The target is a DUF3139 domain-containing protein from Dysgonomonas.

Target sequence: MSNRRNRSTRGIFTLCLIAALLYISYQRFWYTEEEKITMFYEDNRFSFELLKDKISTSSEDEDLRIIDSLKKKLSVRRYWITYDTEDTAIIHLNVDFENYIPPFEYRYCVKGLEESENKEGPTLKKLNDNWGIFR

Starting binder: NEYVLRDAAGRVVARIRVGDGIITREYGDPFPGDLDPDSPEYRELRRQLRALERRFEAIRRARRRRR

Structure prediction before any mutation:
Amino acid sequence: MSNRRNRSTRGIFTLCLIAALLYISYQRFWYTEEEKITMFYEDNRFSFELLKDKISTSSEDEDLRIIDSLKKKLSVRRYWITYDTEDTAIIHLNVDFENYIPPFEYRYCVKGLEESENKEGPTLKKLNDNWGIFR
Amino acid sequence: NEYVLRDAAGRVVARIRVGDGIITREYGDPFPGDLDPDSPEYRELRRQLRALERRFEAIRRARRRRR
């Protein structure tokens, strides 16, 4: 009787694949929505700062191409800038990041998040003094 | 008051909204980044975008002077 249950290289390879898939599934289950969104910001911090700067400047044609490229990289679906009566900017980046994460907004507040919370309600997660996550 | 820029397909490319205490400059979804930069369509859209942004800056400057 041929026995495919002997410890073969195929059997070991299959078990390693199953273990890797279980590990990947486990990691996805353990990271909260908030943690994933935070990690995405930290992994792309330079791109977020560059996008904020380019959106803030009134424009050269090259800036529009850079903005389009950064929107695609960062999964920014829509963005806008608001200015209050003191001409203080808030930049809103609406993101549709992953199917199981509801749409949310990265927000840059020139005067800091404390000022935004006084006007627009609490942040979901503070990333630093000026950047936050809102829903 | 609202100023809207649309592309040839009717999609909103940019918008200015002027409220009592807030002005907003919004860009569309999707942004037409893949247009041929040599096309008359892209050139005209680009010209209109610059004009819209100049209007936005003028509104901001006028608000600062009134303060």
């Amino acid at each position: 009787m041929s026995n495919r249950r002997n410890r073969s290289t195929r059997g070991i390879f299959t078990l390693c694949l199953i273990a890797a898939l279980l590990y990947i599934s486990y990691q996805r289950f353990w990271y909260t929505e908030e943690e994933k969104i935070t990690m995405f910001y930290e992994d792309n911090r330079f791109s977020f700062e560059l996008l904020k700067d380019k959106i803030s400047t009134s424009s050269e044609d090259e800036d529009l191409r850079i903005i389009d490229s950064l929107k695609k990289k960062l999964s920014v679906r829509r963005y806008w800038i608001t200015y209050d009566t003191e001409d203080t900017a808030i930049i809103h980046l609406n993101v549709d990041f992953e199917n199981y994460i509801p749409p949310f907004e990265y927000r840059y507040c020139v005067k800091g998040l404390e000022e935004s919370e006084n006007k627009e309600g609490p942040t979901l997660k503070k990333l630093n003094d000026n950047w936050g996550i809102f829903r | 008051n609202e100023y809207v820029l649309r592309d040839a397909a009717g999609r909103v490319v940019a918008r200015i909204r002027v409220g009592d205490g807030i002005i907003t400059r919004e860009y569309g979804d999707p942004f037409p980044g893949d247009l041929d930069p040599d096309s008359p369509e892209y050139r005209e859209l680009r010209r209109q975008l610059r004009a819209l942004e100049r209007r936005f800056e003028a509104i901001r400057r006028a608000r600062r002077r009134r303060r």

All structures and changes in binding described here were computed, and none was checked by experiment.

The first candidate, R25Q/E53L/R60T/R67N, badly underperformed the starting binder in silico and could not be placed reliably on the target. The binder's R25, E53 and R67 had hydrogen-bonded to the target backbone at I55, S59 and T85, respectively, while its R60 had engaged target Y83 and formed a salt bridge with D87. Losing these polar contacts may have been costly, but no single substitution could be blamed.

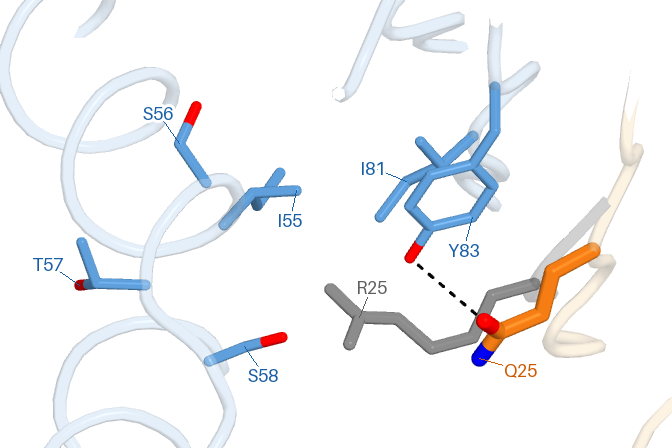
R25Q near target I55, I81 and Y83, with the old side chain in gray, the new one in orange and target residues in blue. Each close-up shows one of several predicted models, with close polar atoms joined by dashes; a bond that most other predictions lack is treated as absent in the text.

R25M on its own was predicted to improve binding. Methionine gave up arginine's hydrogen bond to target I55 and its packing against I81, but kept the backbone pairing with I81. Binder R67 also lost its bond to target T85 and its contact with E86. These losses did not explain the gain, though an uncharged, flexible side chain may suit this strand position. The candidate became the template, the design on which further substitutions were made.

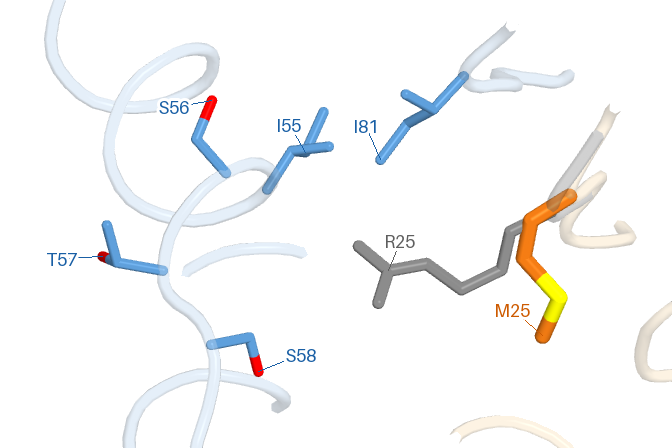
R25M beside target I81 and the stretch from I55 to S58.

E26Y was predicted to destabilize the complex severely. The glutamate, on the same binder strand, had rested against target W80. An aromatic ring can be a good neighbor for tryptophan, but here no dependable arrangement emerged to show what the tyrosine did.

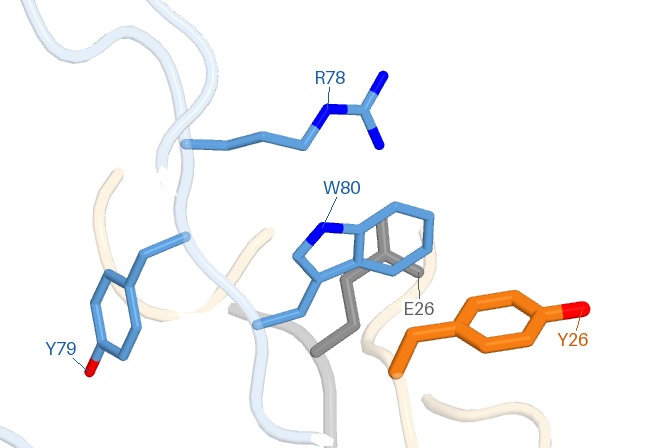
E26Y with target R78, Y79 and W80.

With I22D/D29E, the binder was far less likely to bind, by the model. In the loops flanking the binder strand, I22 had touched target D84 and D29 had touched target R77. The new complex was too uncertain to interpret, and either substitution could have been responsible.

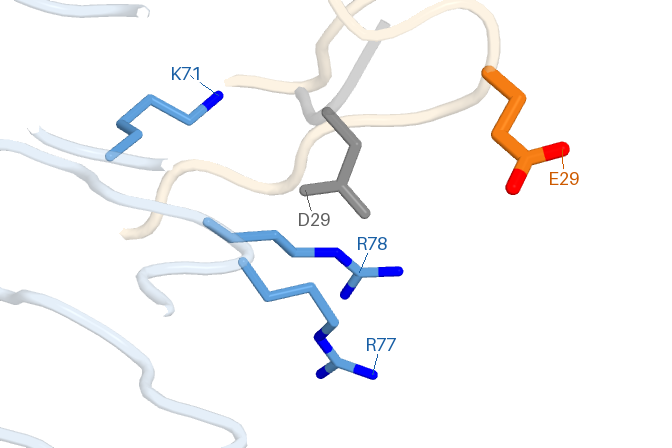
D29E near target K71, R77 and R78.

I23L left predicted binding about the same. Leucine preserved the backbone hydrogen bond to target Y83 but lost isoleucine's packing against that residue, suggesting that this packing was dispensable. The template kept I23.

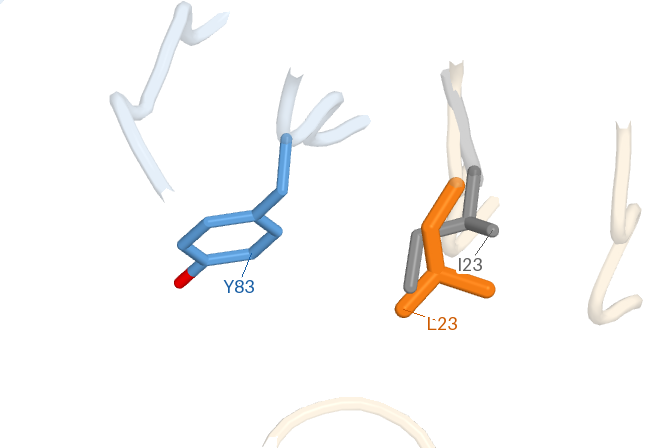
I23L next to target Y83.

V12E/I23L performed on a par with the template in silico and was not carried forward. Binder loop position 12 had no lasting contact with the target as either valine or glutamate, and L23 behaved as before. A salt bridge appeared between binder E26 and target R78, without evident benefit.

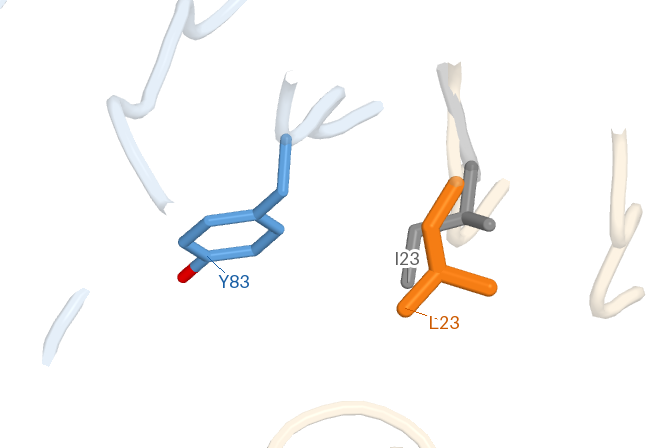
The I23L substitution of V12E/I23L, with target Y83.

G21L/I23T/T24V/M25D was predicted to impair binding sharply, leaving no trustworthy model of the complex. Binder positions 21, 23 and 25 had paired through their backbones with target T85, Y83 and I81, and binder T24 had leaned on target W80 and T82. Glycine permits turns that leucine resists, and aspartate is a poor strand former, so the combination may have disrupted this pairing.

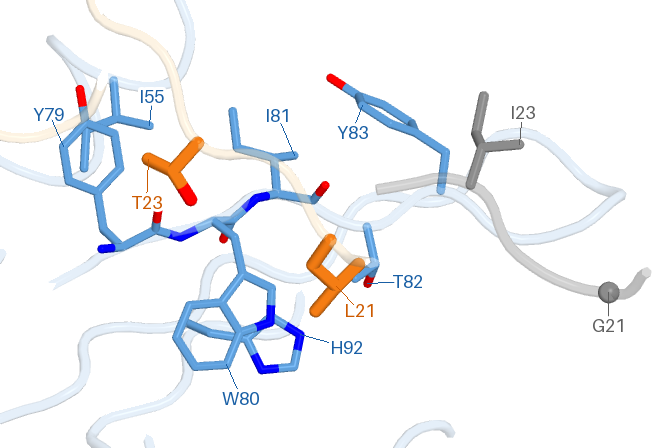
G21L and I23T with the target strand from Y79 to Y83.

D29E alone greatly underperformed in silico. Aspartate had lain against target R77, and glutamate offers the same charge on a side chain just one carbon longer. With the binder's placement unresolved, the contacts could not explain so large an effect.

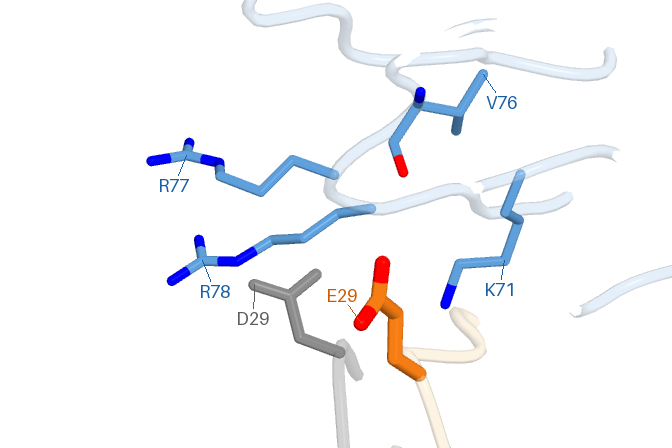
D29E alongside target K71, V76, R77 and R78.

I22D alone made binding much less likely, by the model, and also gave no reliable placement. It put a negative charge where isoleucine had contacted target D84, so repulsion between the aspartates and the loss of nonpolar packing were plausible causes. Each half of I22D/D29E was therefore damaging by itself on this template.

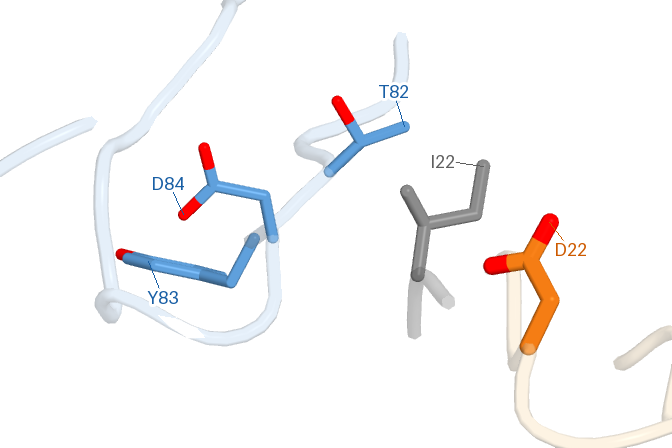
I22D near target T82, Y83 and D84.

N1Q/I23L/D29E/R65A was predicted to stabilize the complex and became the template. Binder E29 formed a salt bridge with target R77, which aspartate had merely rested against, and binder L23 kept the backbone bond to target Y83. Positions 1 and 65 made no persistent target contact before or after. The salt bridge may have helped, but D29E had fared poorly alone, so its effect apparently depended on the accompanying substitutions.

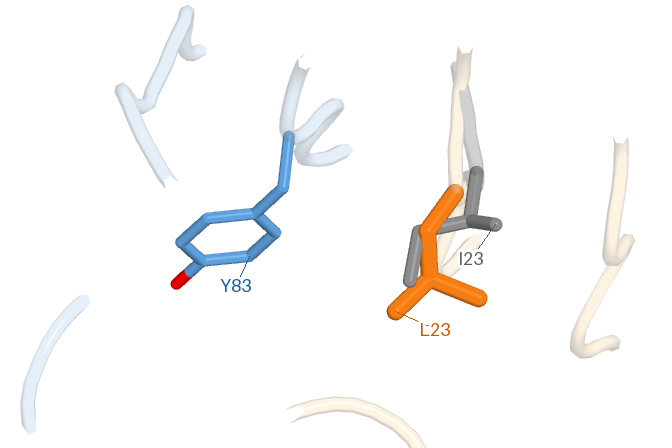
The I23L substitution of N1Q/I23L/D29E/R65A, beside target Y83.

E26Y/E44R made no appreciable difference to predicted binding, and the template stayed. Tyrosine maintained the contact with target W80 but gave up glutamate's salt bridge to target R78. Position 44, on the binder helix, did not engage the target in either form. E26Y, so damaging earlier, was tolerated in this setting.

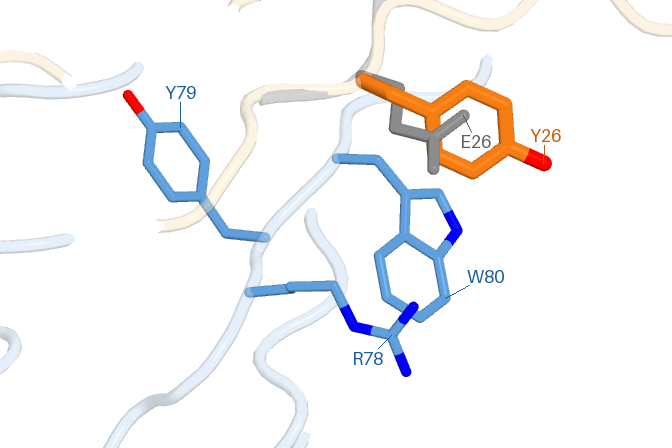
The E26Y substitution of E26Y/E44R, with target R78, Y79 and W80.

R15A/E26Y outperformed the template in silico and replaced it. The salt bridge was again lost, but binder Y26 now lay against target R78 as well as W80. An aromatic ring can stack on arginine's flat charged group, which may have contributed. Binder position 15 had no stable target contact with either side chain, so any effect of alanine was probably indirect. Given tyrosine's mixed history, the credit belonged to the pair.

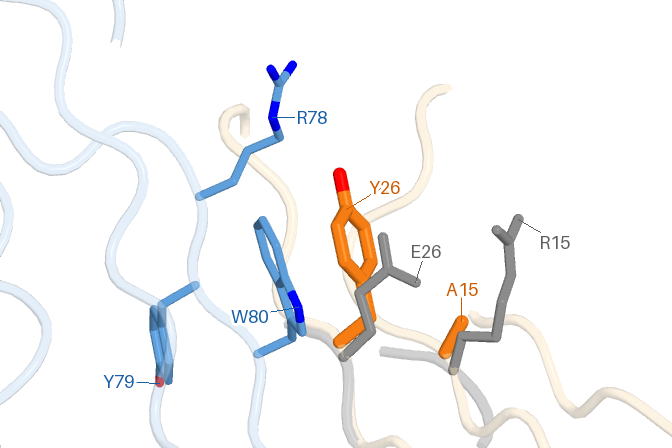
E26Y and R15A, shown with target R78, Y79 and W80.

I22R/M25L/Y26E/Y27Q was predicted to impair binding heavily. Binder R22 traded contact with target D84 for a salt bridge to E120, binder E26 regained its bridge to target R78, and binder Q27 added a hydrogen bond to target Y79. L25 kept the backbone pairing with target I81, while binder R60 lost its hydrogen bond to target Y83. The new polar contacts perhaps could not make up for the lost isoleucine and aromatic rings, since polar groups must shed water to pair.

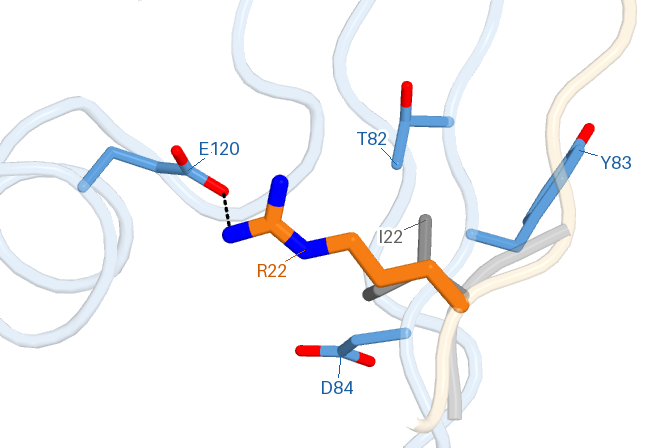
I22R among target T82, Y83, D84 and E120.

Y27I/R63N fell far short of the template in silico. Isoleucine retained both the backbone bond and the packing with target Y79, though with a smaller surface than tyrosine. On the binder helix, R63 had hydrogen-bonded to the backbone of target D84, whereas the shorter asparagine found no steady partner. The missing ring, the shorter reach or both may have mattered.

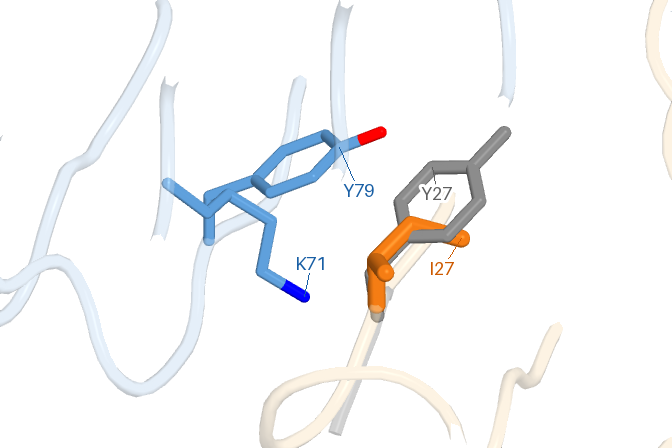
Y27I beside target K71 and Y79.

For G21S/L23T/M25F/E29K, the model predicted a much less stable complex. The backbone bonds to target T85, Y83 and I81 survived, but binder K29 only grazed target K71 and R77, and the salt bridge to R77 was gone. Binder I22 and R63 also let go of target T82 and D84, respectively, although binder R67 regained its contacts with target T85 and E86. Repulsion between lysine and the target's positive patch was a reasonable suspect, but was not tested alone.

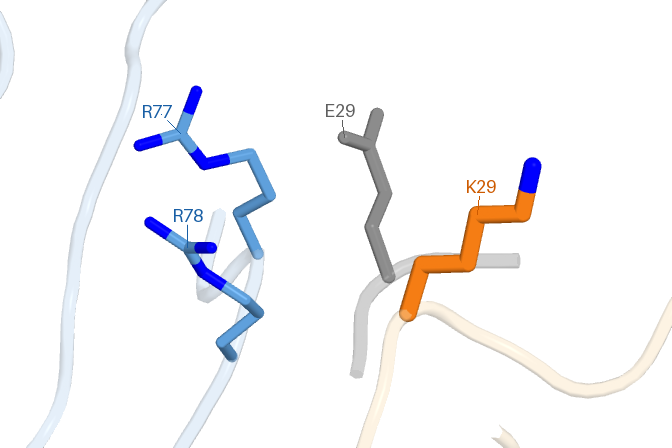
E29K near target R77 and R78.

M25L/F56Y was far less likely to bind, by the model, and its position on the target was uncertain. Binder M25 had paired with the backbone of target I81, and binder F56 had sat against target Y83. Leucine's branching or tyrosine's added hydroxyl might have fitted poorly, but their effects could not be separated.

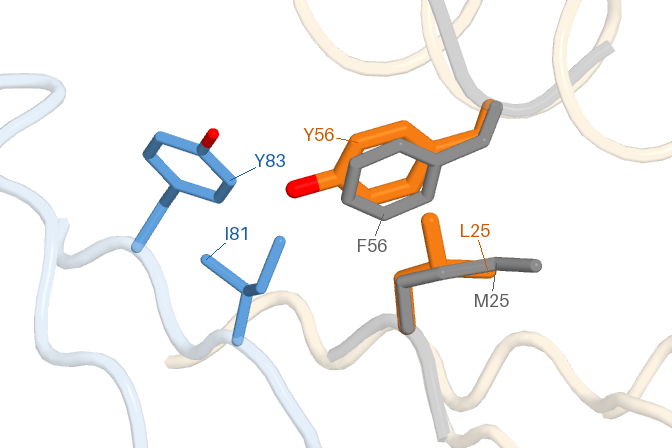
M25L and F56Y with target I81 and Y83.

The best design overall was the R15A/E26Y candidate. It carried N1Q/R15A/I23L/R25M/E26Y/D29E/R65A relative to the starting binder, far outperformed that binder in silico, and had a confidently modelled interface.

Final binder: QEYVLRDAAGRVVAAIRVGDGILTMYYGEPFPGDLDPDSPEYRELRRQLRALERRFEAIRRARRARR

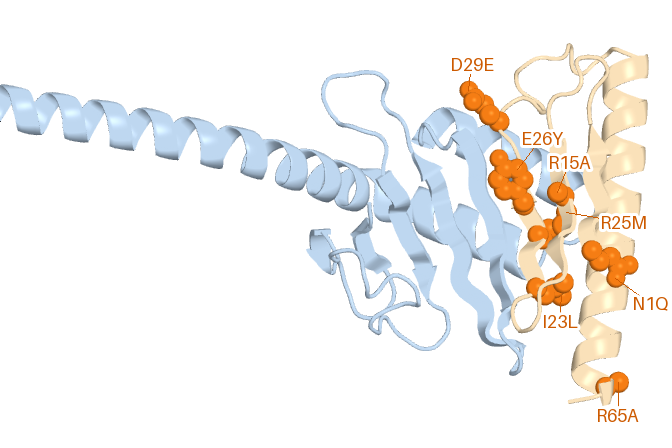
The whole final complex, with the target in pale blue, the binder in pale orange and side chains that differ from the start as orange spheres.

Taken together, the predictions favored a binder that paired edge to edge with the target's strand, with backbone bonds from binder G21, L23, M25 and Y27 to target T85, Y83, I81 and Y79. Methionine was preferred to arginine at 25, and either leucine or isoleucine served at 23. Between these positions, uncharged binder side chains covered the target's surface: I22 on T82 and D84, T24 on W80 and T82, and Y26 on R78 and W80. An acidic residue at binder position 29 complemented target R77, although both E29 and Y26 were favored only in combination with other substitutions.

The favored design also kept the binder helix engaged, with aromatic F56 and R60 on target Y83, and long, positive side chains reaching for target oxygens: R46 to D68, R60 and R64 to D87, and R63 to the D84 backbone. The predictions argued directly against aspartate at binder position 22. Less specifically, they disfavored combinations that replaced the binder's G21, Y27, F56, R60 or R63, moved away from methionine at 25, or put a positive charge at 29.